The target is thioredoxin.

Target sequence: MKFEQPDDIQLDGLAERLDGLEETWGNALEKNLIEMNLDPNLKHSVIFIDNLETRVFCCEECDHWRRVEIRVYNEIADRKMCEDCDENY

Starting nanobody, numbered sequentially along its chain: QVKLEESGGGLVQAGGSLRLSCAASGRTFSLYLRGWFRQTPGKERELVAAIFLESGETHYADSVKGRFTISRDNAKSTVYLQMNSLKPEDTAVYYCAALDERLMRAYWGPGTQVTVSS

A model of the two together, with the target as the first chain:
């Protein structure tokens, strides 16, 4: 369970690949890790997931990876979501 | 959201034992991996132990193998860390963590201090 962590350039590139993709239980993340020649088991690294989440997150309302800059808190749902989903409330 | 809360930390003499607990609450249904990390001032958090919730498969840092045991009670959404044969080097803040496979999101508890006196 030890993983060599991606650097900031690799994390930024991964975030760019993920932005806008639908996530199905880690499949989009794993595919893009492989395509970047990164260890696909990084999806099991809490440290890696934290570092990625400074850039992109998976919106639980639409199941798509989105930029954290459009993440908002919705008081009706009492959770964070992307701005596009928030507009539906 | 998911909230994690540790308990069971404290002061213990070298050679002693402690049992940490971490309860998860909120939207816990897609959590799949739980673990314990520890951190001393000026150092990065290090993995101590992890458990895959469905299979029960476990992983340990080399420094704790044979002394620490991670376990889970899925009905209570709780994981435990049994720490035996404690050494002063085990002194740290212990954090529980969880991964959500649906959202690919990590969660952390606030941490609990473990101090092992010689």
């Amino acid at each position: 369970m030890k993983f060599e962590q991606p650097d900031d350039i690799q994390l930024d590139g991964l975030a760019e690949r993920l932005d806008g993709l639908e996530e199905t239980w880690g499949n989009a993340l794993e595919k893009n890790l492989i395509e970047m020649n990164l260890d696909p088991n990084l999806k099991h690294s809490v440290i890696f997931i934290d570092n990625l989440e400074t850039r992109v997150f998976c919106c639980e309302e639409c199941d798509h990876w989105r930029r954290v800059e459009i993440r908002v808190y919705n008081e009706i749902a009492d959770r964070k979501m992307c701005e596009d989903c928030d507009e539906n409330y | 959201q998911v909230k994690l809360e540790e308990s069971g930390g404290g002061l213990v003499q070298a050679g002693g034992s402690l049992r940490l607990s971490c309860a998860a609450s909120g939207r816990t249904f897609s959590l799949y991996l739980r673990g314990w990390f520890r951190q001393t001032p000026g150092k990065e958090r290090e993995l101590v132990a992890a458990i895959f919730l469905e299979s029960g498969e476990t992983h340990y840092a080399d420094s704790v193998k044979g002394r620490f045991t991670i376990s889970r009670d899925n009905a209570k959404s709780t994981v435990y860390l049994q720490m035996n044969s404690l050494k002063p080097e085990d002194t740290a803040v212990y954090y529980c963590a969880a991964l959500d496979e649906r959202l690919m999101r990590a969660y952390w508890g606030p941490g609990t201090q473990v101090t092992v006196s010689s």

Every structure and outcome described here is a computed prediction, not an experimental measurement.

## Design 1: S55D

S55D is strongly disfavored by the calculation. The binder's S55, in CDR2, has no stable contact with the target, and with aspartate there the complex cannot be modelled reliably. The contacts do not explain the loss, and the starting sequence remains the working design.

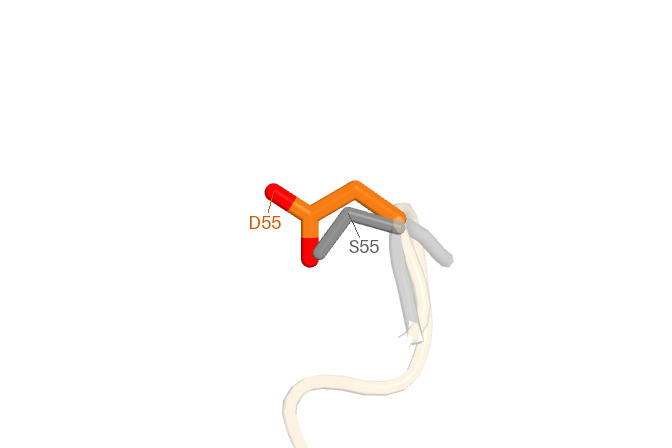
S55D overlaid on the earlier pose, with the old side chain gray and the new one orange; target residues, blue in these close-ups, are too distant to appear. These views use one predicted model apiece and draw its polar contacts as dashes; a bond that most other predictions lack is treated as absent in the text.

## Design 2: H59W/L103E/R105F

With H59W/L103E/R105F, computed binding falls sharply. No dependable pose emerges. In the working design, H59 rests against target M1, L103 lies against target E60, and R105 forms a salt bridge with target E53 and a hydrogen bond to the C58 backbone. A glutamate beside E60 could be repelled, but no single change can be blamed.

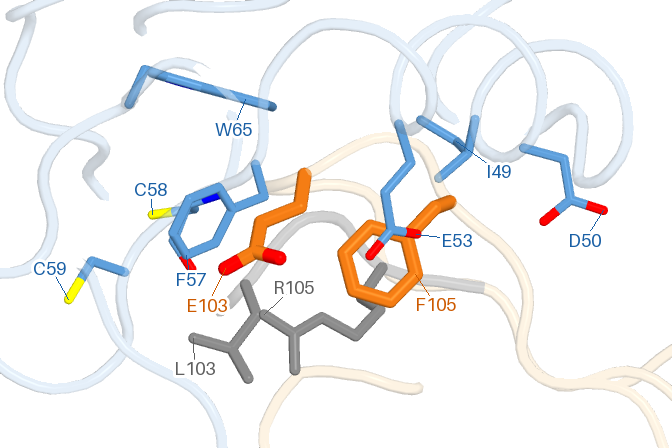
L103E and R105F overlaid on the earlier pose, near target E53, C58 and W65.

## Design 3: S55D/M104F/R105S

S55D/M104F/R105S is expected to give a stronger binder. In CDR3, M104 occupies a pocket lined by target E23, G26, L29, K43 and W65. Phenylalanine keeps these neighbors and adds W25 and I49, plausibly because a flat, nonpolar ring fills the space better. S105 gives up the arginine's polar bonds and only grazes target I49 and E53, while D55 makes no lasting contact.

The gain belongs to the combination, which notably includes a change that is deleterious alone. All three enter the working design.

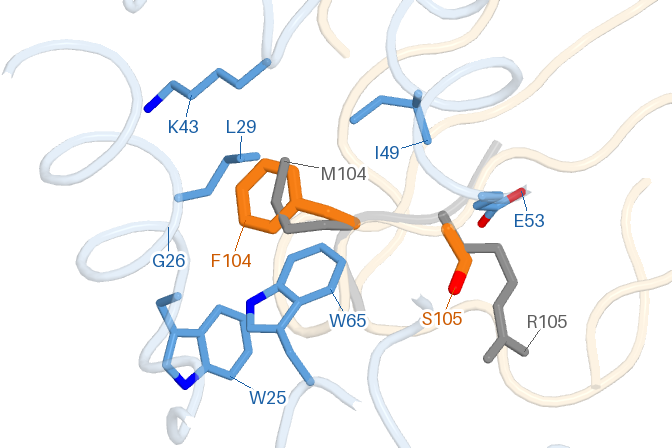
M104F and R105S among target W25, L29, I49, E53 and W65.

## Design 4: Y32P

Y32P is predicted to be highly deleterious. The CDR1 tyrosine lies against target H44 and hydrogen-bonds to both H44 and the K43 backbone. Proline has neither the ring surface nor the hydroxyl, and it restricts the loop backbone. Any of these differences could explain why the model no longer settles on a pose.

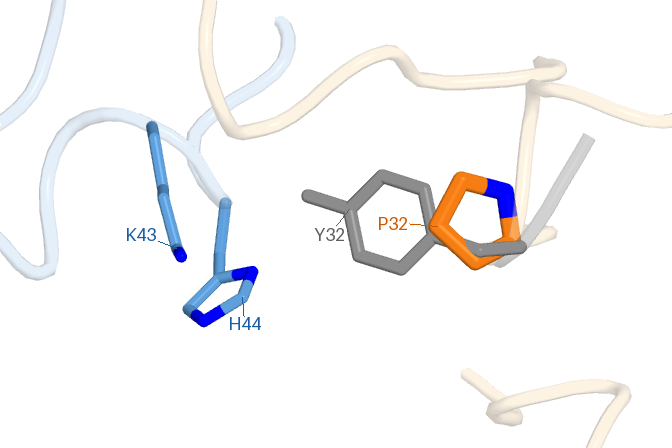
Y32P overlaid on the earlier pose, beside target K43 and H44.

## Design 5: S105R

The modelled interaction gets much weaker with S105R. Serine only brushes target I49 and E53, yet restoring the original arginine leaves the binder without a reliable placement. This suggests that R105S matters to the gain in design 3. Arginine is accommodated in the starting sequence, so its cost appears to depend on F104, D55 or both.

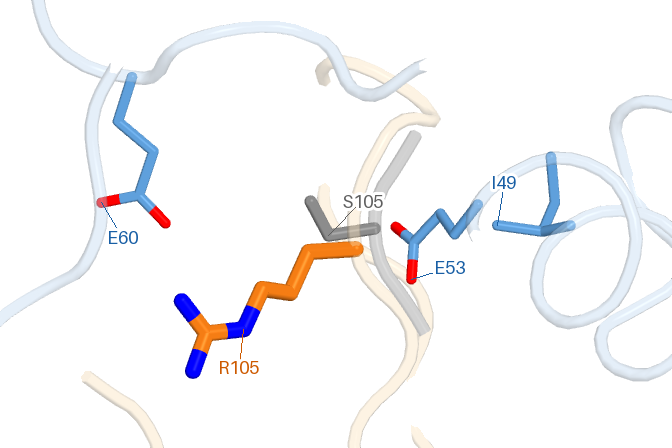
S105R with target I49, E53 and E60.

## Design 6: S105W

S105W also sends computed binding far down. The serine's light contact with target I49 and E53 gives way to an uncertain pose. Since both a charged and an aromatic replacement are disfavored, bulk is a plausible common cause: with F104 next door, position 105 may have little room.

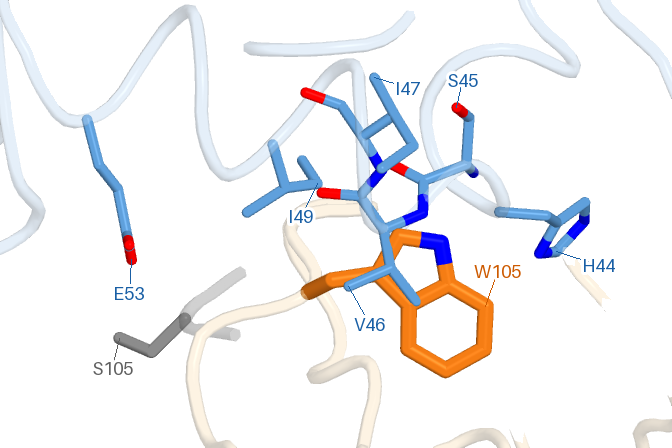
S105W overlaid on the earlier pose, near target V46, I49 and E53.

## Design 7: H59L/R102M/F104Q

The calculation heavily disfavors H59L/R102M/F104Q. It finds no convincing pose. Methionine cannot reproduce the salt bridge from R102 to target D63, glutamine puts a polar amide where F104 meets target L29, I49 and W65, and leucine replaces the ring touching target M1. The individual costs cannot be separated.

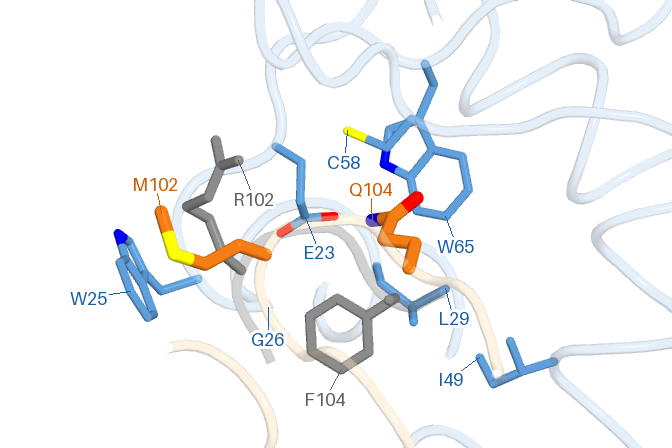
F104Q and R102M overlaid on the earlier pose, near target W25, L29, I49 and W65.

## Design 8: L99F/E101Q/F104W

L99F/E101Q/F104W is expected to be a far weaker binder. Beforehand, L99 nestles against target H44, V46 and I49, E101 lies along target W25, and F104 fills its pocket. Afterward, the binder cannot be placed with confidence. Enlarging two residues that both touch target I49 may overcrowd the interface, although none of the changes is isolated here.

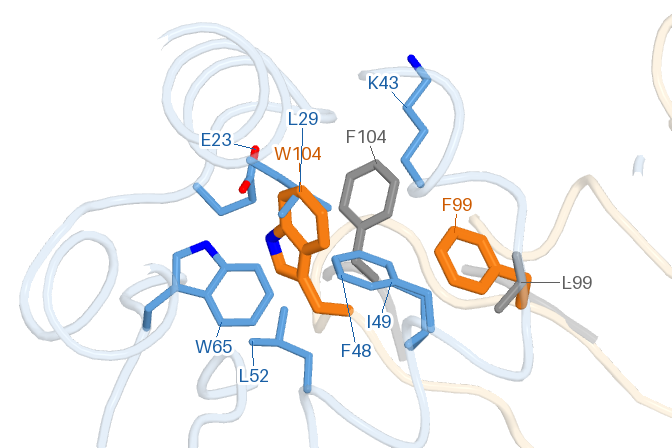
F104W and L99F overlaid on the earlier pose, near target L29, K43, I49 and W65.

## Design 9: F29S

Computed binding goes up with F29S. Neither phenylalanine nor serine at this CDR1 position makes a persistent contact with the target, so direct interactions do not account for the gain. An effect on loop shape is possible. S29 joins the working design.

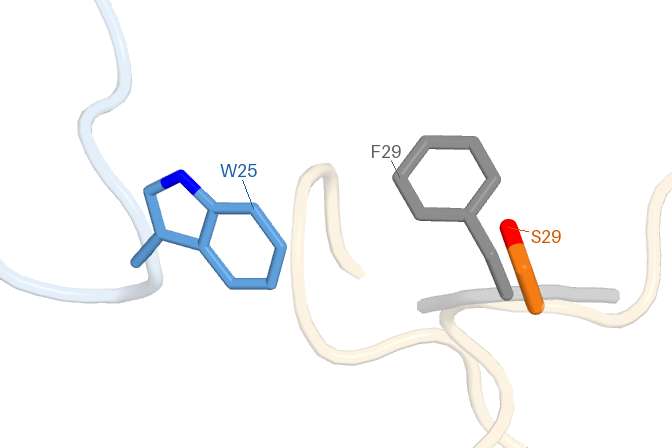
F29S with target W25.

## Design 10: F52Y

F52Y greatly weakens the modelled interaction. The CDR2 phenylalanine touches target M1 and H44, whereas tyrosine keeps only M1. Binder L33 also loses H44, and binder Q1 loses its backbone hydrogen bond to target D78. New contacts from F104 to target E23 and W25, and from A106 to target D50, do not compensate. The added hydroxyl seems to disturb the fit around H44.

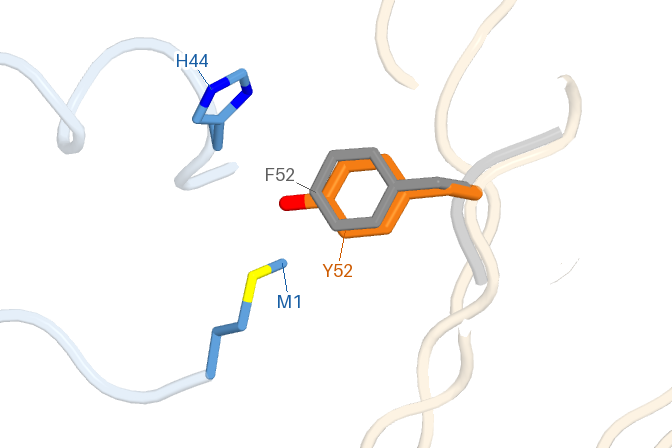
F52Y beside target M1 and H44.

## Design 11: F104H

For F104H, the predicted effect is a large loss. In the current model, F104 contacts target G26, L29, K43 and I49. Histidine loses all of these, instead touching target W25 and hydrogen-bonding through its backbone to K80. Binder Q1 and R27 also lose their hydrogen bonds to the target's D78 and A77 backbones. A smaller, more polar ring appears poorly suited to this largely nonpolar pocket.

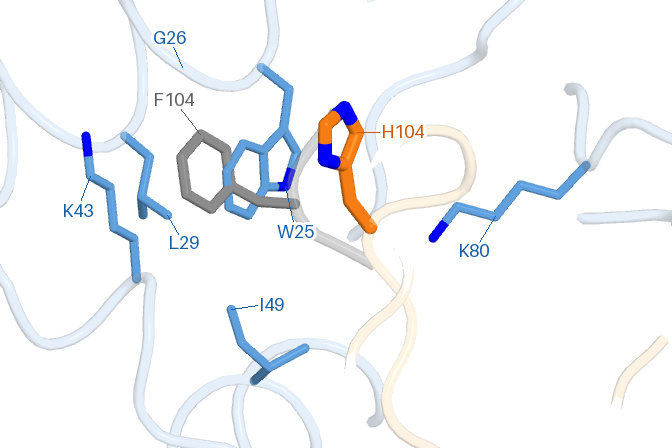
F104H with target W25, L29, K43, I49 and K80.

## Design 12: Y107F

Y107F is predicted to be neutral. The CDR3 tyrosine only skims target E60, phenylalanine makes no regular contact, and binder S30 picks up a contact with target W25. Unlike at position 52, the hydroxyl seems to matter little. The working design keeps Y107.

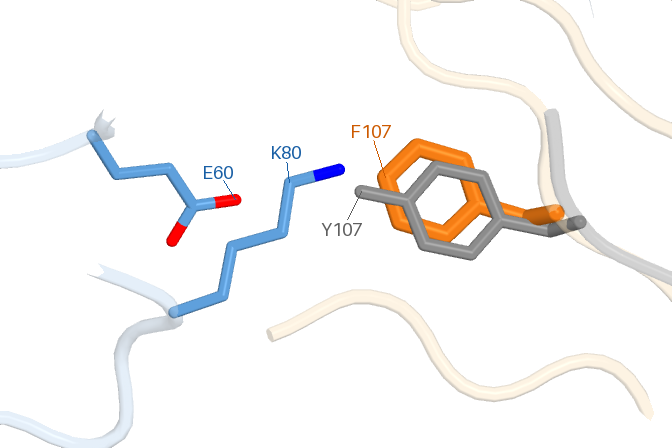
Y107F near target E60 and K80.

## Design 13: A106N

Computed binding drops steeply with A106N. The CDR3 alanine sits against target I49, and its backbone hydrogen-bonds to E53. Asparagine keeps I49, reaches V46 and bonds to D50, but the E53 bond disappears and binder L99 loses target V46. The larger side chain probably disrupts a close fit against the target helix, at a cost its new hydrogen bond cannot repay.

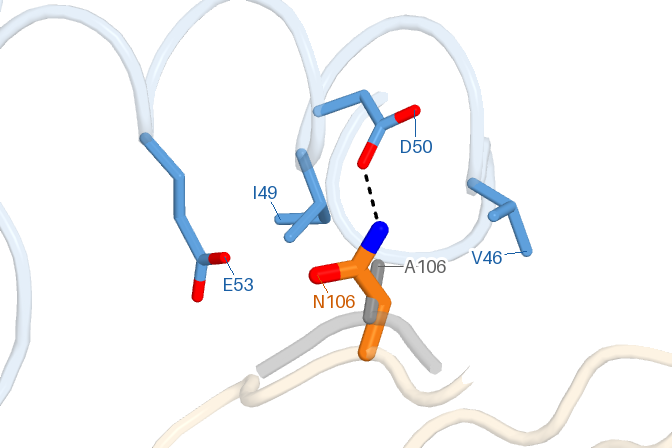
A106N against target V46, I49, D50 and E53.

## Design 14: L103F

L103F is favored by the calculation. Leucine touches target C58, E60 and D63, and phenylalanine retains C58 and E60. Next door, binder F104 gains target E23 and W25, so the new ring may help seat the CDR3 loop. Those same gains accompany a loss in design 10, however, and cannot be the whole explanation. F103 is carried into the working design.

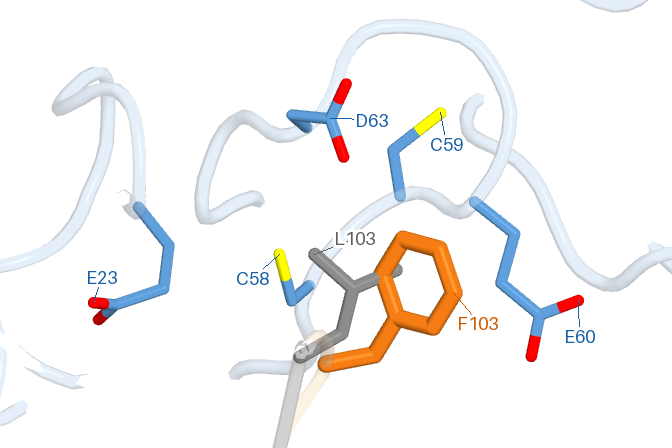
L103F with target E23, C58, E60 and D63.

## Design 15: L33V/E101Y/S105T

The modelled interaction gets weaker with L33V/E101Y/S105T. In CDR1, L33 contacts target M1 and H44, while the shorter valine hardly reaches H44. Y101 still lies against target W25, and T105 preserves the hydrogen bond that S105 now makes to target K80.

Elsewhere, binder Q1, R27 and F104 lose target Y73, R79 and K43, respectively, and binder A106 gains D50. Looser packing at position 33 is a reasonable but unproven cause.

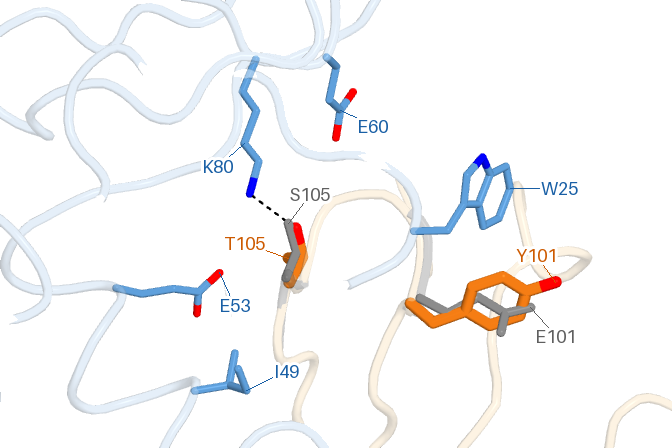
S105T and E101Y with target W25, E53 and K80.

## Design 16: F104W

F104W leaves computed binding essentially unchanged. Tryptophan meets the same target residues as phenylalanine: E23, W25, G26, L29, K43, I49 and W65. The pocket evidently accepts a larger hydrophobic ring without rewarding it. This points toward L99F or E101Q as the trouble in design 8, though the background has since changed. F104 stays.

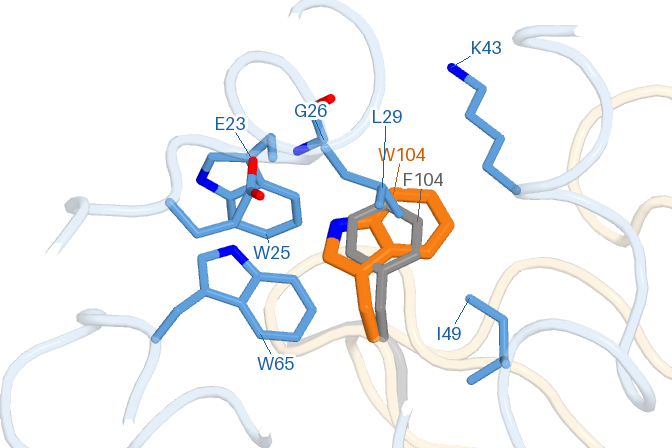
F104W among target W25, L29, K43, I49 and W65.

## Design 17: R102K

The calculation is indifferent to R102K. Lysine keeps the arginine's contact with target W25 but loses its salt bridge to D63. That bridge therefore seems dispensable, at least while a long, positively charged side chain remains against W25. The working design retains R102.

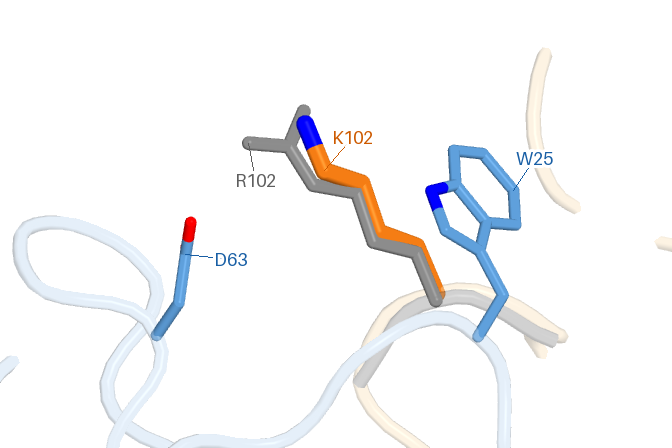
R102K with target W25 and D63.

## Design 18: H59W/F103K/F104Y

A much weaker binder is expected from H59W/F103K/F104Y. W59 keeps target M1 and adds K2. K103 stays against target E60 and gains a backbone hydrogen bond to K80, but loses C58. Y104 bonds to the target's G26 backbone and touches C58, while giving up W25, K43 and I49.

Binder F52 and E101 also lose target H44 and W25, respectively, and the contacts around target D78 and R79 rearrange. The combination seems to trade valuable packing for less useful polar bonds, with no one change shown to be responsible.

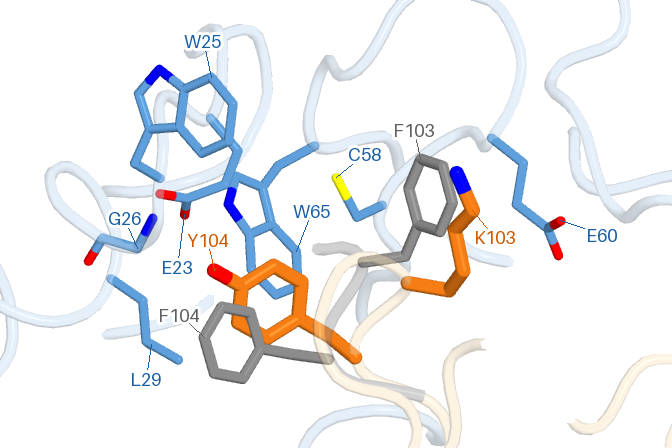
F104Y and F103K with target G26, L29, C58, E60 and W65.

## Design 19: R27M

With R27M, the modelled interaction is about as strong as before. The CDR1 arginine hydrogen-bonds to the target's D78 backbone and lies against R79, bringing like charges together. Methionine merely brushes D78. Lost contact and relieved repulsion may cancel, and the change is not kept.

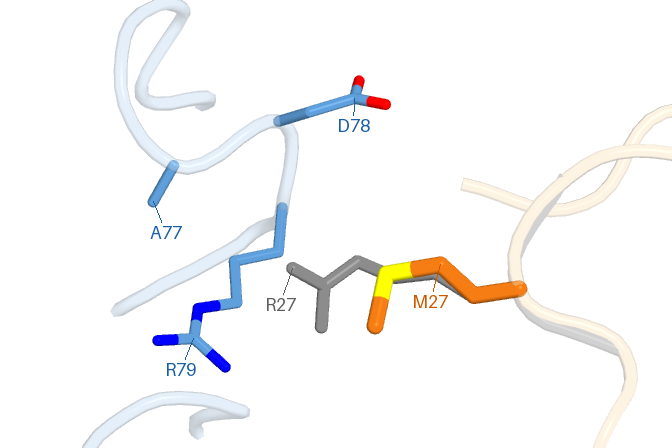
R27M near target A77, D78 and R79.

## What the target wants from a binder

The best design overall is design 14, which carries F29S/S55D/L103F/M104F/R105S. It has a confidently modelled interface and is predicted to bind far more strongly than the starting nanobody.

Final sequence: QVKLEESGGGLVQAGGSLRLSCAASGRTSSLYLRGWFRQTPGKERELVAAIFLEDGETHYADSVKGRFTISRDNAKSTVYLQMNSLKPEDTAVYYCAALDERFFSAYWGPGTQVTVSS

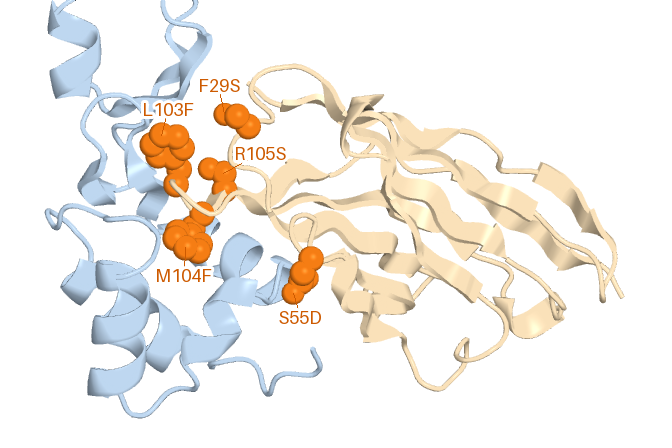
The final complex, with the target pale blue, the binder pale orange and the side chains that differ from the start as orange spheres.

The predictions favor a large hydrophobic ring at binder position 104, in the pocket formed by target W25, L29, K43, I49 and W65. Phenylalanine and tryptophan serve about equally, whereas histidine is disfavored, as are combinations containing glutamine or tyrosine. Phenylalanine is also preferred to leucine at 103, against target C58 and E60. The next two binder residues are best kept small in this background: serine at 105, near target K80, and alanine at 106, against target I49.

Around target H44 and M1, the models favor keeping binder Y32 for its hydrogen bonds and F52 for its nonpolar ring, with weaker evidence for L33. The target's V46, I47 and I49 are covered by hydrophobic binder residues F37, A97, L99 and W108, none of which is tested alone. Binder positions 27, 102 and 107 tolerate the substitutions tried, while S29 helps without a steady target contact.

The changes to avoid, by these predictions, are proline at binder position 32, a hydroxyl on the ring at 52, bulk at 105 or 106, and new polar bonds gained at the expense of close hydrophobic packing.